# Mutating a nanobody against a bacterial SH3 domain-containing protein

The target was a bacterial SH3 domain-containing protein.

Target sequence: MQALITTAHHTDYPNPIAFRAGERVSIGHEDDEFPCWVRTLTADGNEGWAPLSLLTLAAEGEALAQQDYTARELDVVVGERVRVERELAGWLWAHNEAGQSGWIPASAIAPVS

Starting nanobody, numbered sequentially rather than by an antibody scheme: EVQLVESGGGLVQAGGSLRLFCAASGFTFSDYDMAWLRQAPGKRREWVAMISSKGNIYYADSVKDRFTISRDNAKNTVSLQMNSLKPEDTAIYFCAAYRGPGSGDGSGSDHWGQGTQVTVSS

Modelled complex:
Amino acid sequence: MQALITTAHHTDYPNPIAFRAGERVSIGHEDDEFPCWVRTLTADGNEGWAPLSLLTLAAEGEALAQQDYTARELDVVVGERVRVERELAGWLWAHNEAGQSGWIPASAIAPVS
Amino acid sequence: EVQLVESGGGLVQAGGSLRLFCAASGFTFSDYDMAWLRQAPGKRREWVAMISSKGNIYYADSVKDRFTISRDNAKNTVSLQMNSLKPEDTAIYFCAAYRGPGSGDGSGSDHWGQGTQVTVSS
Repeated sequence: MQALITTAHHTDYPNPIAFRAGERVSIGHEDDEFPCWVRTLTADGNEGWAPLSLLTLAAEGEALAQQDYTARELDVVVGERVRVERELAGWLWAHNEAGQSGWIPASAIAPVS
Repeated sequence: EVQLVESGGGLVQAGGSLRLFCAASGFTFSDYDMAWLRQAPGKRREWVAMISSKGNIYYADSVKDRFTISRDNAKNTVSLQMNSLKPEDTAIYFCAAYRGPGSGDGSGSDHWGQGTQVTVSS
């Protein structure tokens, strides 16, 4: 889906959480508002939110990643066009015209008119 | 400036109790989930307990019924009462603060304390 950026987004996240398929991660709790997100701790000690749908529970507090994932956000400016690939709990995985990708808030694009 | 400062750690005999405190400043405390994690030597850091901004509480199974998390939004503190301590509970305990994933911005501003040592002797 093509979309037009109407609200800029800039991330201050220099080291977003990431994991690869087959990686074992530690998990904590699901978010009480958006339970599709789970608090995840990778072996390097980094922590963040990851989609529960990408994880297979292994032992209590542990999971195996089924897919590569990154919490990397995409910087976007007003008037920019992006391709939206998927949506999860208020975030969009988007691709800019330079071939970069990352999460942006759903509020960064205008409602469809 | 964001600060999380843990206190209350120390040496205790097995079966004993400790109460940990975390004092928070530099952010709107009532908007954040607050958590305790721990890391024993040679082990991965693990979840201990969390209390959400809405007051919902989660415990790791290994500490359930022995540990109690609470928060005081008026004092910007979170505490962990640890009863019936075991040598396996020996670790550095960390206070953490983070917002939920649905905020749409600034969610990368996770905060961590420096930790407080808890040592349980047999």

All structures and binding outcomes here are computed predictions, with no experiments behind them.

## G106->L

With G106->L, the nanobody's predicted association with the target improved. The glycine, in the binder's CDR3 loop, had made no lasting contact. Leucine settled against target W37, W91 and W103, and a backbone hydrogen bond linked it to target E73.

Tryptophan rings offer broad nonpolar faces, so the gain probably came from covering them with a hydrophobic side chain, which glycine lacks. This variant became the best design so far.

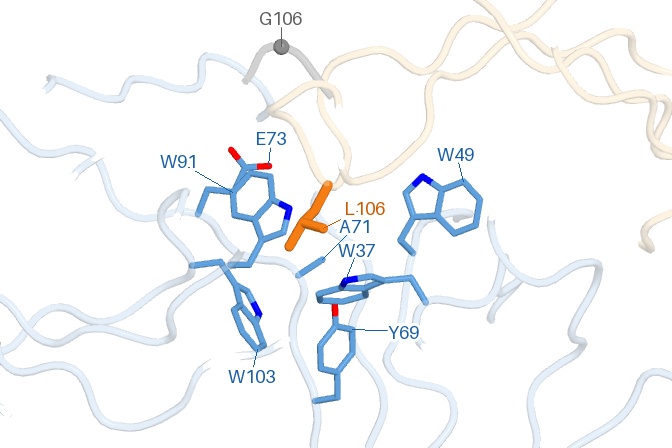
G106->L near target W37, W91, W103 and E73, with the old binder overlaid on the new pose, the old residue in gray, the new in orange and the target's residues in blue. These views use one predicted model apiece and draw its polar contacts as dashes; some don't hold up in repeat predictions, and the text doesn't count them.

## S53->R

Under S53->R, the modelled interface became stronger. The serine in CDR2 had no consistent partner, whereas arginine formed salt bridges with target D31 and E33. A long, positive side chain plausibly suited this acidic loop because it could reach charges that serine could not.

Elsewhere, binder D33 gained a hydrogen bond to target H29 as binder Y98 lost its own, and binder R45 gained one to the backbone of target G45. R53 joined L106 in the best design so far.

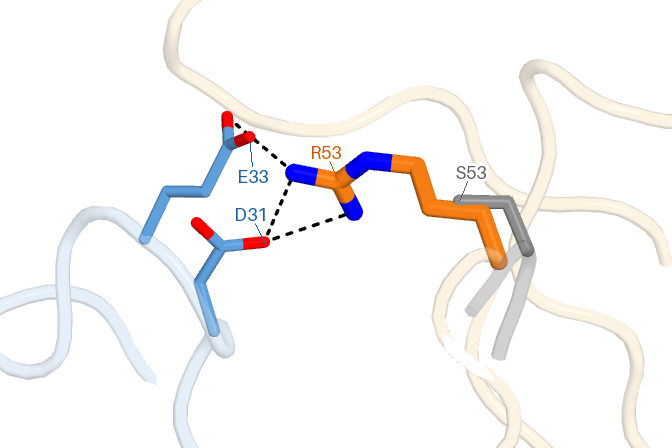
S53->R beside target D31 and E33.

## R99->L

Against the best design so far, R99->L was predicted to leave binding about the same. This CDR3 residue made a backbone hydrogen bond to target W49 as either arginine or leucine, which suggests that its side chain mattered little. Binder K54 lost its salt bridge with target E33, while binder S107 gained a hydrogen bond to the backbone of target E47. The mutation was not kept.

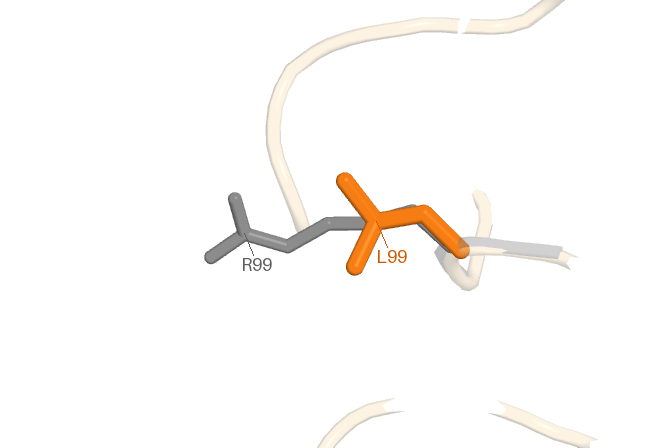
R99->L, with no target residue close enough to be drawn.

## Y58->R, D105->V and G108->I

This variant combined Y58->R, D105->V and G108->I, and the computed verdict was neutral for binding. Arginine at binder position 58 rested on target H29, as tyrosine had. In CDR3, valine removed a negative charge from beside target E73 but only grazed that residue and target W91. Isoleucine turned the glycine's faint contact with target Y13 into real packing.

Relieving repulsion and adding packing both sound useful, but the effects were either small or cancelled out. None of the mutations was carried forward.

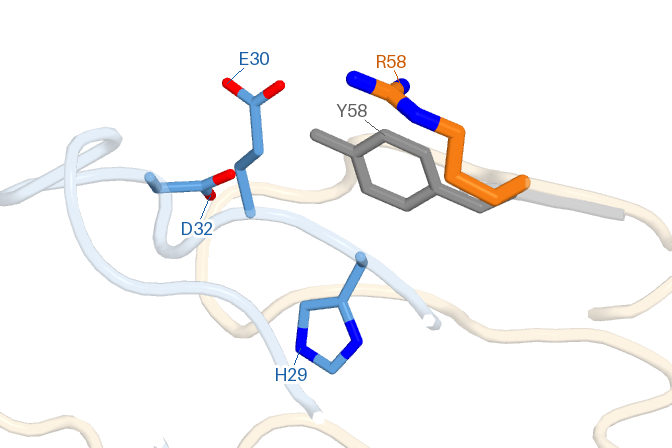
Y58->R near target H29, E30 and D32.

## D33->F, R99->Y and G102->L

With D33->F, R99->Y and G102->L, the predicted association deteriorated. Binder D33, in CDR1, had hydrogen-bonded to target H29, despite sitting near the like charge of target D31. Phenylalanine gave up that bond and lay against target D31, D32 and W49. In CDR3, Y99 kept the backbone bond to target W49, and L102 packed against target F34 and W91, which glycine had only brushed.

Trading a hydrogen bond for a nonpolar ring among acidic residues may have been costly, but D33->F was never tested alone. The variant was dropped.

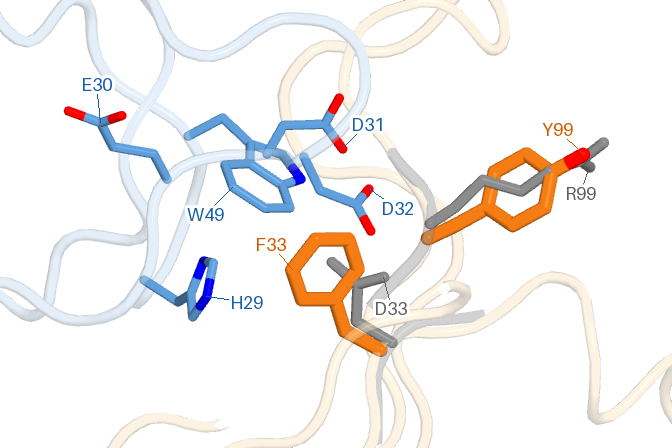
D33->F and R99->Y with target H29, D31, D32 and W49.

## K54->Y, P101->R and D105->F

Under K54->Y, P101->R and D105->F, the interface was expected to become weaker. In CDR2, tyrosine replaced the lysine's salt bridge to target E33 with a hydrogen bond. In CDR3, F105 shed the repulsion with target E73 and leaned on target H9.

Binder P101 had nestled among target D31, F34, W37 and W49, with a backbone hydrogen bond to target W91. Arginine kept those neighbors, but the backbone bond was now to D31. This largely aromatic pocket may prefer a compact, rigid residue, although the mutations' effects could not be separated here. None was kept.

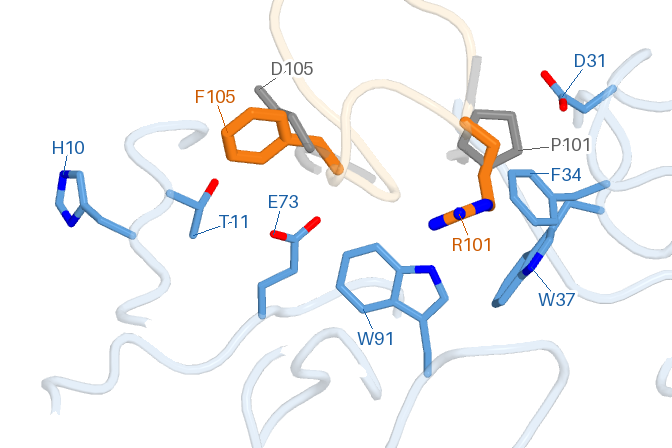
P101->R and D105->F amid target D31, F34, W37, E73 and W91.

## S52->R

Compared with the best design so far, S52->R was predicted to make a far poorer binder. The small CDR2 serine had hydrogen-bonded to target D32. Arginine bonded to the backbone of target E30 instead. Binder D33 also lost its hydrogen bond to target H29, and the binder's framework residue W47 came away from target S26 and T40.

Those wider losses suggest that arginine was too bulky here and shifted the binder. The same substitution had helped at position 53, so an acidic loop does not welcome positive charge from every direction. Serine stayed.

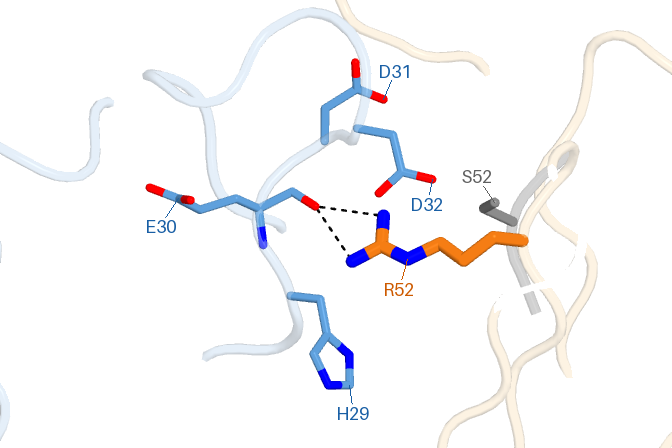
S52->R beside target H29, E30, D31 and D32.

## N56->G, Y98->F and G108->S

The combination of N56->G, Y98->F and G108->S was computed to destabilize binding. Glycine removed the CDR2 asparagine's hydrogen bond to target D32. In CDR3, phenylalanine still lay against target H29 and R39 and also met W49, but it lacked the tyrosine's hydrogen bond to target E47. Binder position 108 merely exchanged a glancing contact with target Y13 for one with R39.

The binder's framework loosened too, at R45 and W47. The missing hydrogen bonds are a reasonable explanation, though no single mutation can be blamed. The variant was set aside.

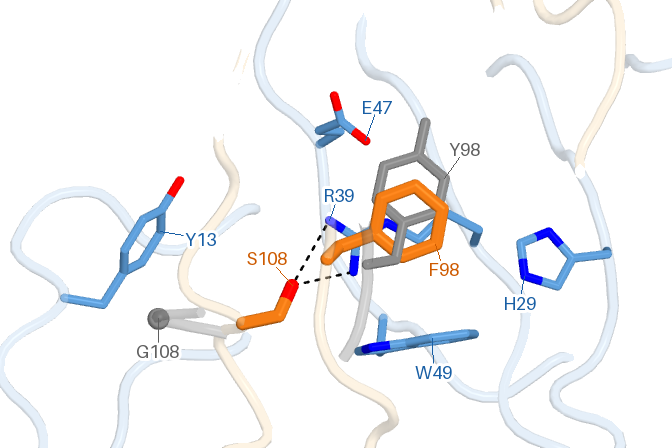
Y98->F and G108->S with target Y13, H29, R39, E47 and W49.

## Y98->W

With Y98->W, the modelled association seemed to hold. Tyrosine had packed against target H29, R39 and E47 and hydrogen-bonded to E47. Tryptophan kept the R39 contact and added target W49, while binder W47 slipped off target S26 and T40.

The bond to E47 therefore looked dispensable, at least when another large ring could lie against the target's arginine. With no clear gain, tyrosine remained.

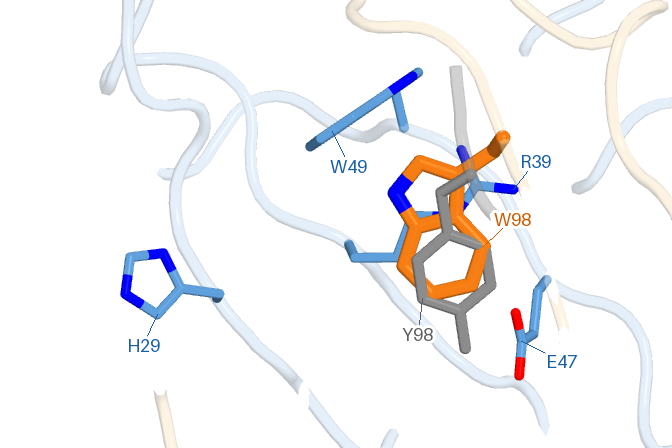
Y98->W near target H29, R39, E47 and W49.

## R99->Y

Under R99->Y alone, the predicted interface became neither stronger nor weaker. As with leucine, the backbone hydrogen bond to target W49 survived, and binder K54 lost its salt bridge to target E33 at no evident cost.

The earlier decline with D33->F, R99->Y and G102->L thus more likely arose from the other mutations or from the combination. R99 was retained.

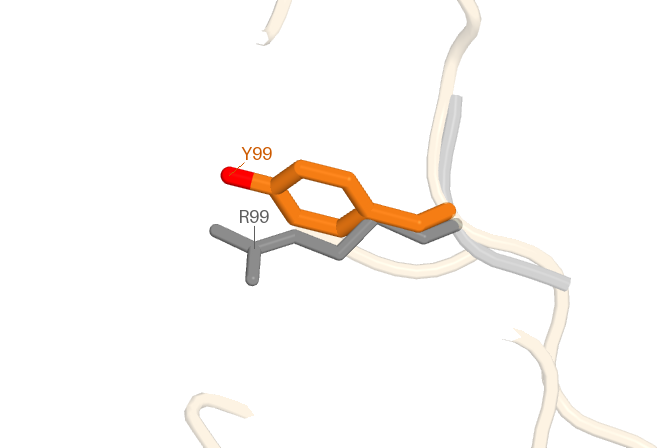
R99->Y, with no target residue near enough to appear.

## Y98->Q

Relative to the best design so far, Y98->Q was predicted to give a poorer binder. Glutamine still touched target R39, but the contacts with target H29 and E47 disappeared. In the binder's framework, R44 lost a salt bridge with target E62, and R45 lost its hydrogen bond to the backbone of target G45.

Since tryptophan had been tolerated, the likely problem was the loss of a broad aromatic surface. The mutation was discarded.

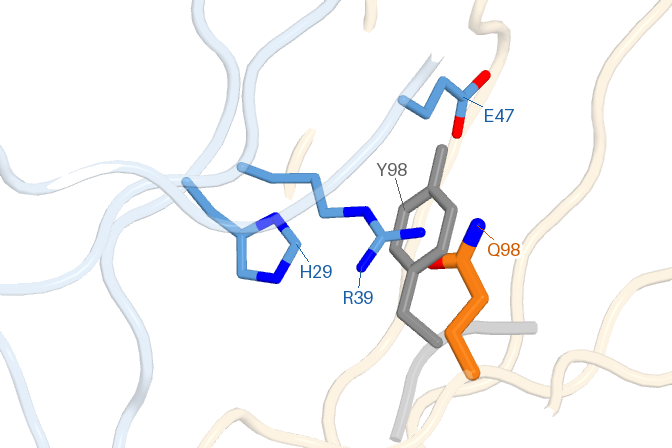
Y98->Q near target H29, R39 and E47.

## L106->I

For L106->I, the computed verdict was neutral for binding. Isoleucine preserved the leucine's packing against target W37, A71, W91 and W103, along with the backbone hydrogen bond to target E73. It also packed against target W49 and E73, and binder S107 gained a hydrogen bond to E73.

The extra contacts brought no clear benefit. This patch apparently accepted either shape of a medium-sized hydrophobic side chain, and leucine stayed.

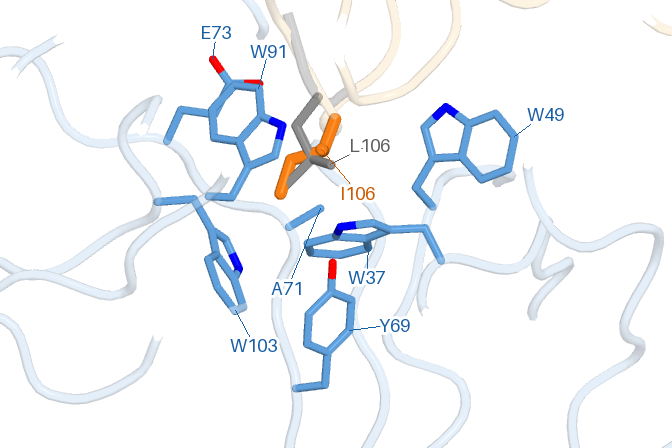
L106->I among target W37, W49, A71, E73, W91 and W103.

## P101->F

With P101->F, the predicted association worsened. Phenylalanine contacted target D31, F34, W37 and W49, as proline had. It also packed against target W91, but the backbone hydrogen bond to that residue gave way to one with D31.

Arginine had produced the same switch. Proline's ring restricts the backbone, and it may have held CDR3 in the shape needed to bond to W91. Aromatic surroundings were not enough to favor a larger aromatic residue, and P101 was kept.

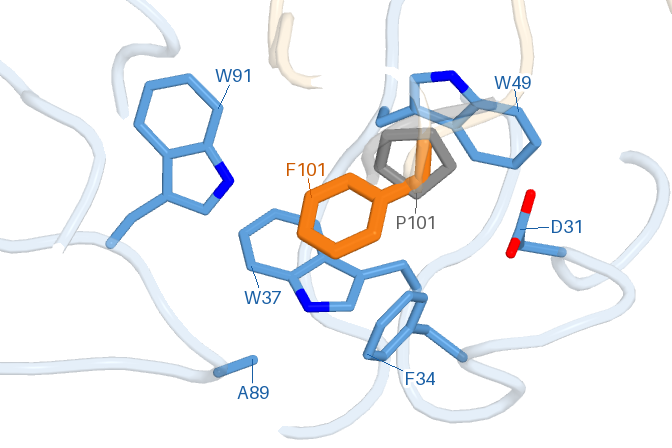
P101->F among target D31, F34, W37, W49 and W91.

## Y98->D

Under Y98->D, the modelled interface became weaker. Aspartate formed a salt bridge with target R39, but it lost the packing against target H29 and E47 and put a negative charge near E47. Binder R45 again lost its bond to target G45.

As with glutamine, removing the ring probably cost more than a smaller polar residue could repay, even with a new salt bridge. The variant was not carried forward.

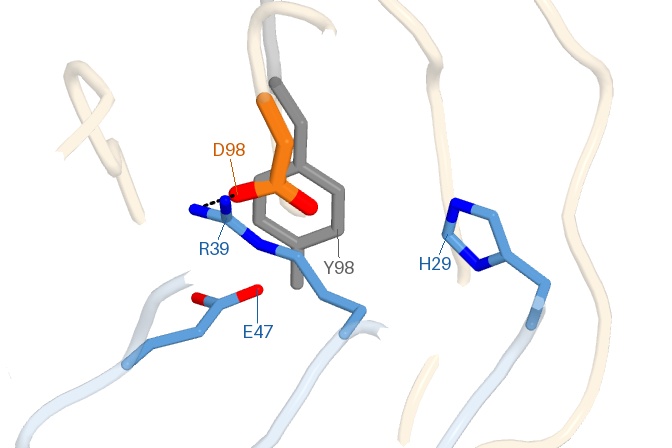
Y98->D beside target H29, R39 and E47.

## R53->S, R99->P and P101->G

Against the best design so far, R53->S, R99->P and P101->G were predicted to leave a much poorer binder. The nanobody could not be placed reliably on the target, so there were no new contacts to interpret.

The old contacts offer possible reasons. Serine could not replace the arginine's salt bridges to target D31 and E33. Proline at binder position 99 has no backbone NH and might have disrupted the bond to target W49, while glycine at 101 would offer little packing or rigidity. Their separate shares are unknown, and all were dropped.

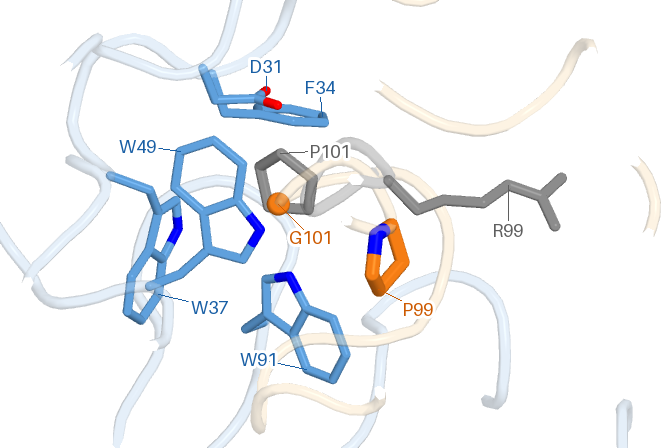
P101->G and R99->P with target D31, F34, W37, W49 and W91.

## S103->G, G104->S and S107->G

Together, S103->G, G104->S and S107->G were computed to stabilize binding. All lay in CDR3, where position 103 had no stable target contact before or after. Binder position 104 went from skimming target H9, W91 and P105 to skimming H9, E73 and W91. At binder position 107, light contacts shifted from target Y13, P16, A71 and E73 to Y13, G48 and W49.

Such faint contacts do not explain the gain. Moving the glycines may have let the loop settle better around binder L106, but that is conjecture. The whole set entered the best design so far.

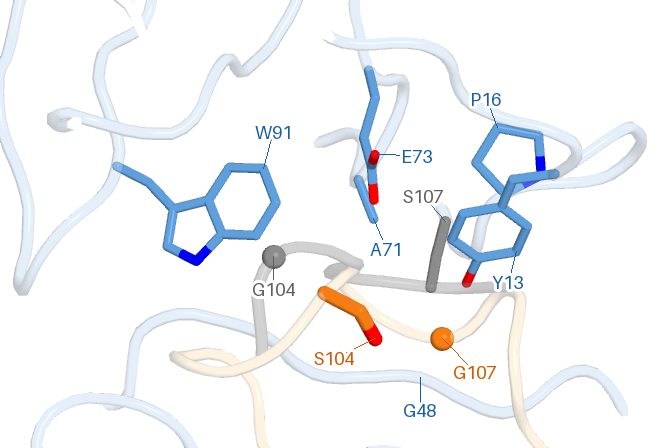
S107->G and G104->S near target Y13, P16, G48, A71, E73 and W91.

## K54->L

With K54->L, the predicted association held steady. In the best design so far, this CDR2 lysine simply rested against target D32, and leucine did the same. Binder P101 also picked up packing against target F34.

The charge at position 54 seemed unimportant, consistent with the earlier variants that lost its salt bridge without penalty. Lysine stayed.

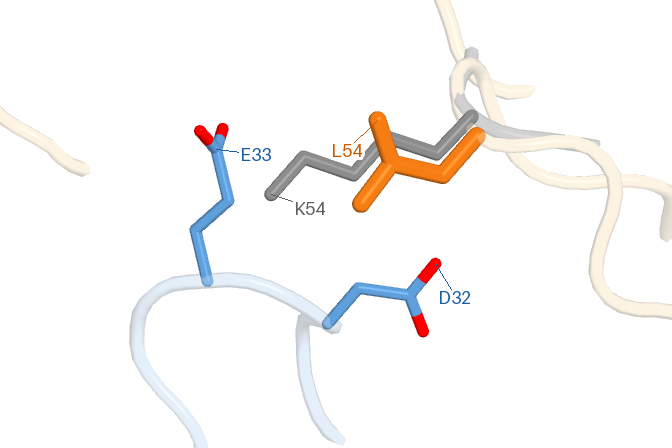
K54->L beside target D32 and E33.

## The final design

The best design overall carried S53->R, S103->G, G104->S, G106->L and S107->G. It was predicted to bind far better than the starting nanobody, with moderate confidence in the modelled interface.

Final sequence: EVQLVESGGGLVQAGGSLRLFCAASGFTFSDYDMAWLRQAPGKRREWVAMISRKGNIYYADSVKDRFTISRDNAKNTVSLQMNSLKPEDTAIYFCAAYRGPGGSDLGGSDHWGQGTQVTVSS

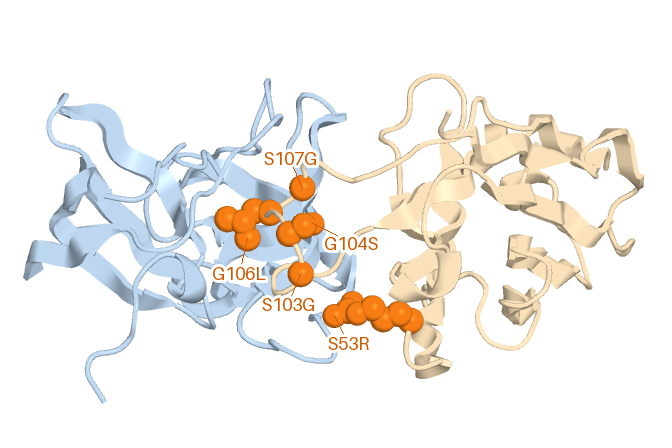
The whole final complex, with the target in pale blue, the binder in pale orange and the side chains that differ from the start as orange spheres.

## What this target wants from a binder

On the target's tryptophan-rich surface of W37, W49, W91 and W103, the predictions favored leucine or isoleucine at binder position 106 and proline at 101. They also favored G103, S104 and G107 as a set. Against target R39, they preferred a large aromatic residue at binder position 98, either tyrosine or tryptophan.

At the target's acidic loop, D31 to E33, they favored arginine at binder position 53 beside a small hydrogen-bonding serine at 52. Binder D33 and N56 supplied further hydrogen bonds, though neither was mutated alone. Binder R45, W47 and D110 also contributed contacts, but were never varied.

Binder position 99, which bonded through its backbone, tolerated leucine and tyrosine, and position 54 tolerated leucine. The changes to avoid, according to the predictions, were arginine at 52, a bulky replacement for P101, and a smaller polar or acidic residue at 98.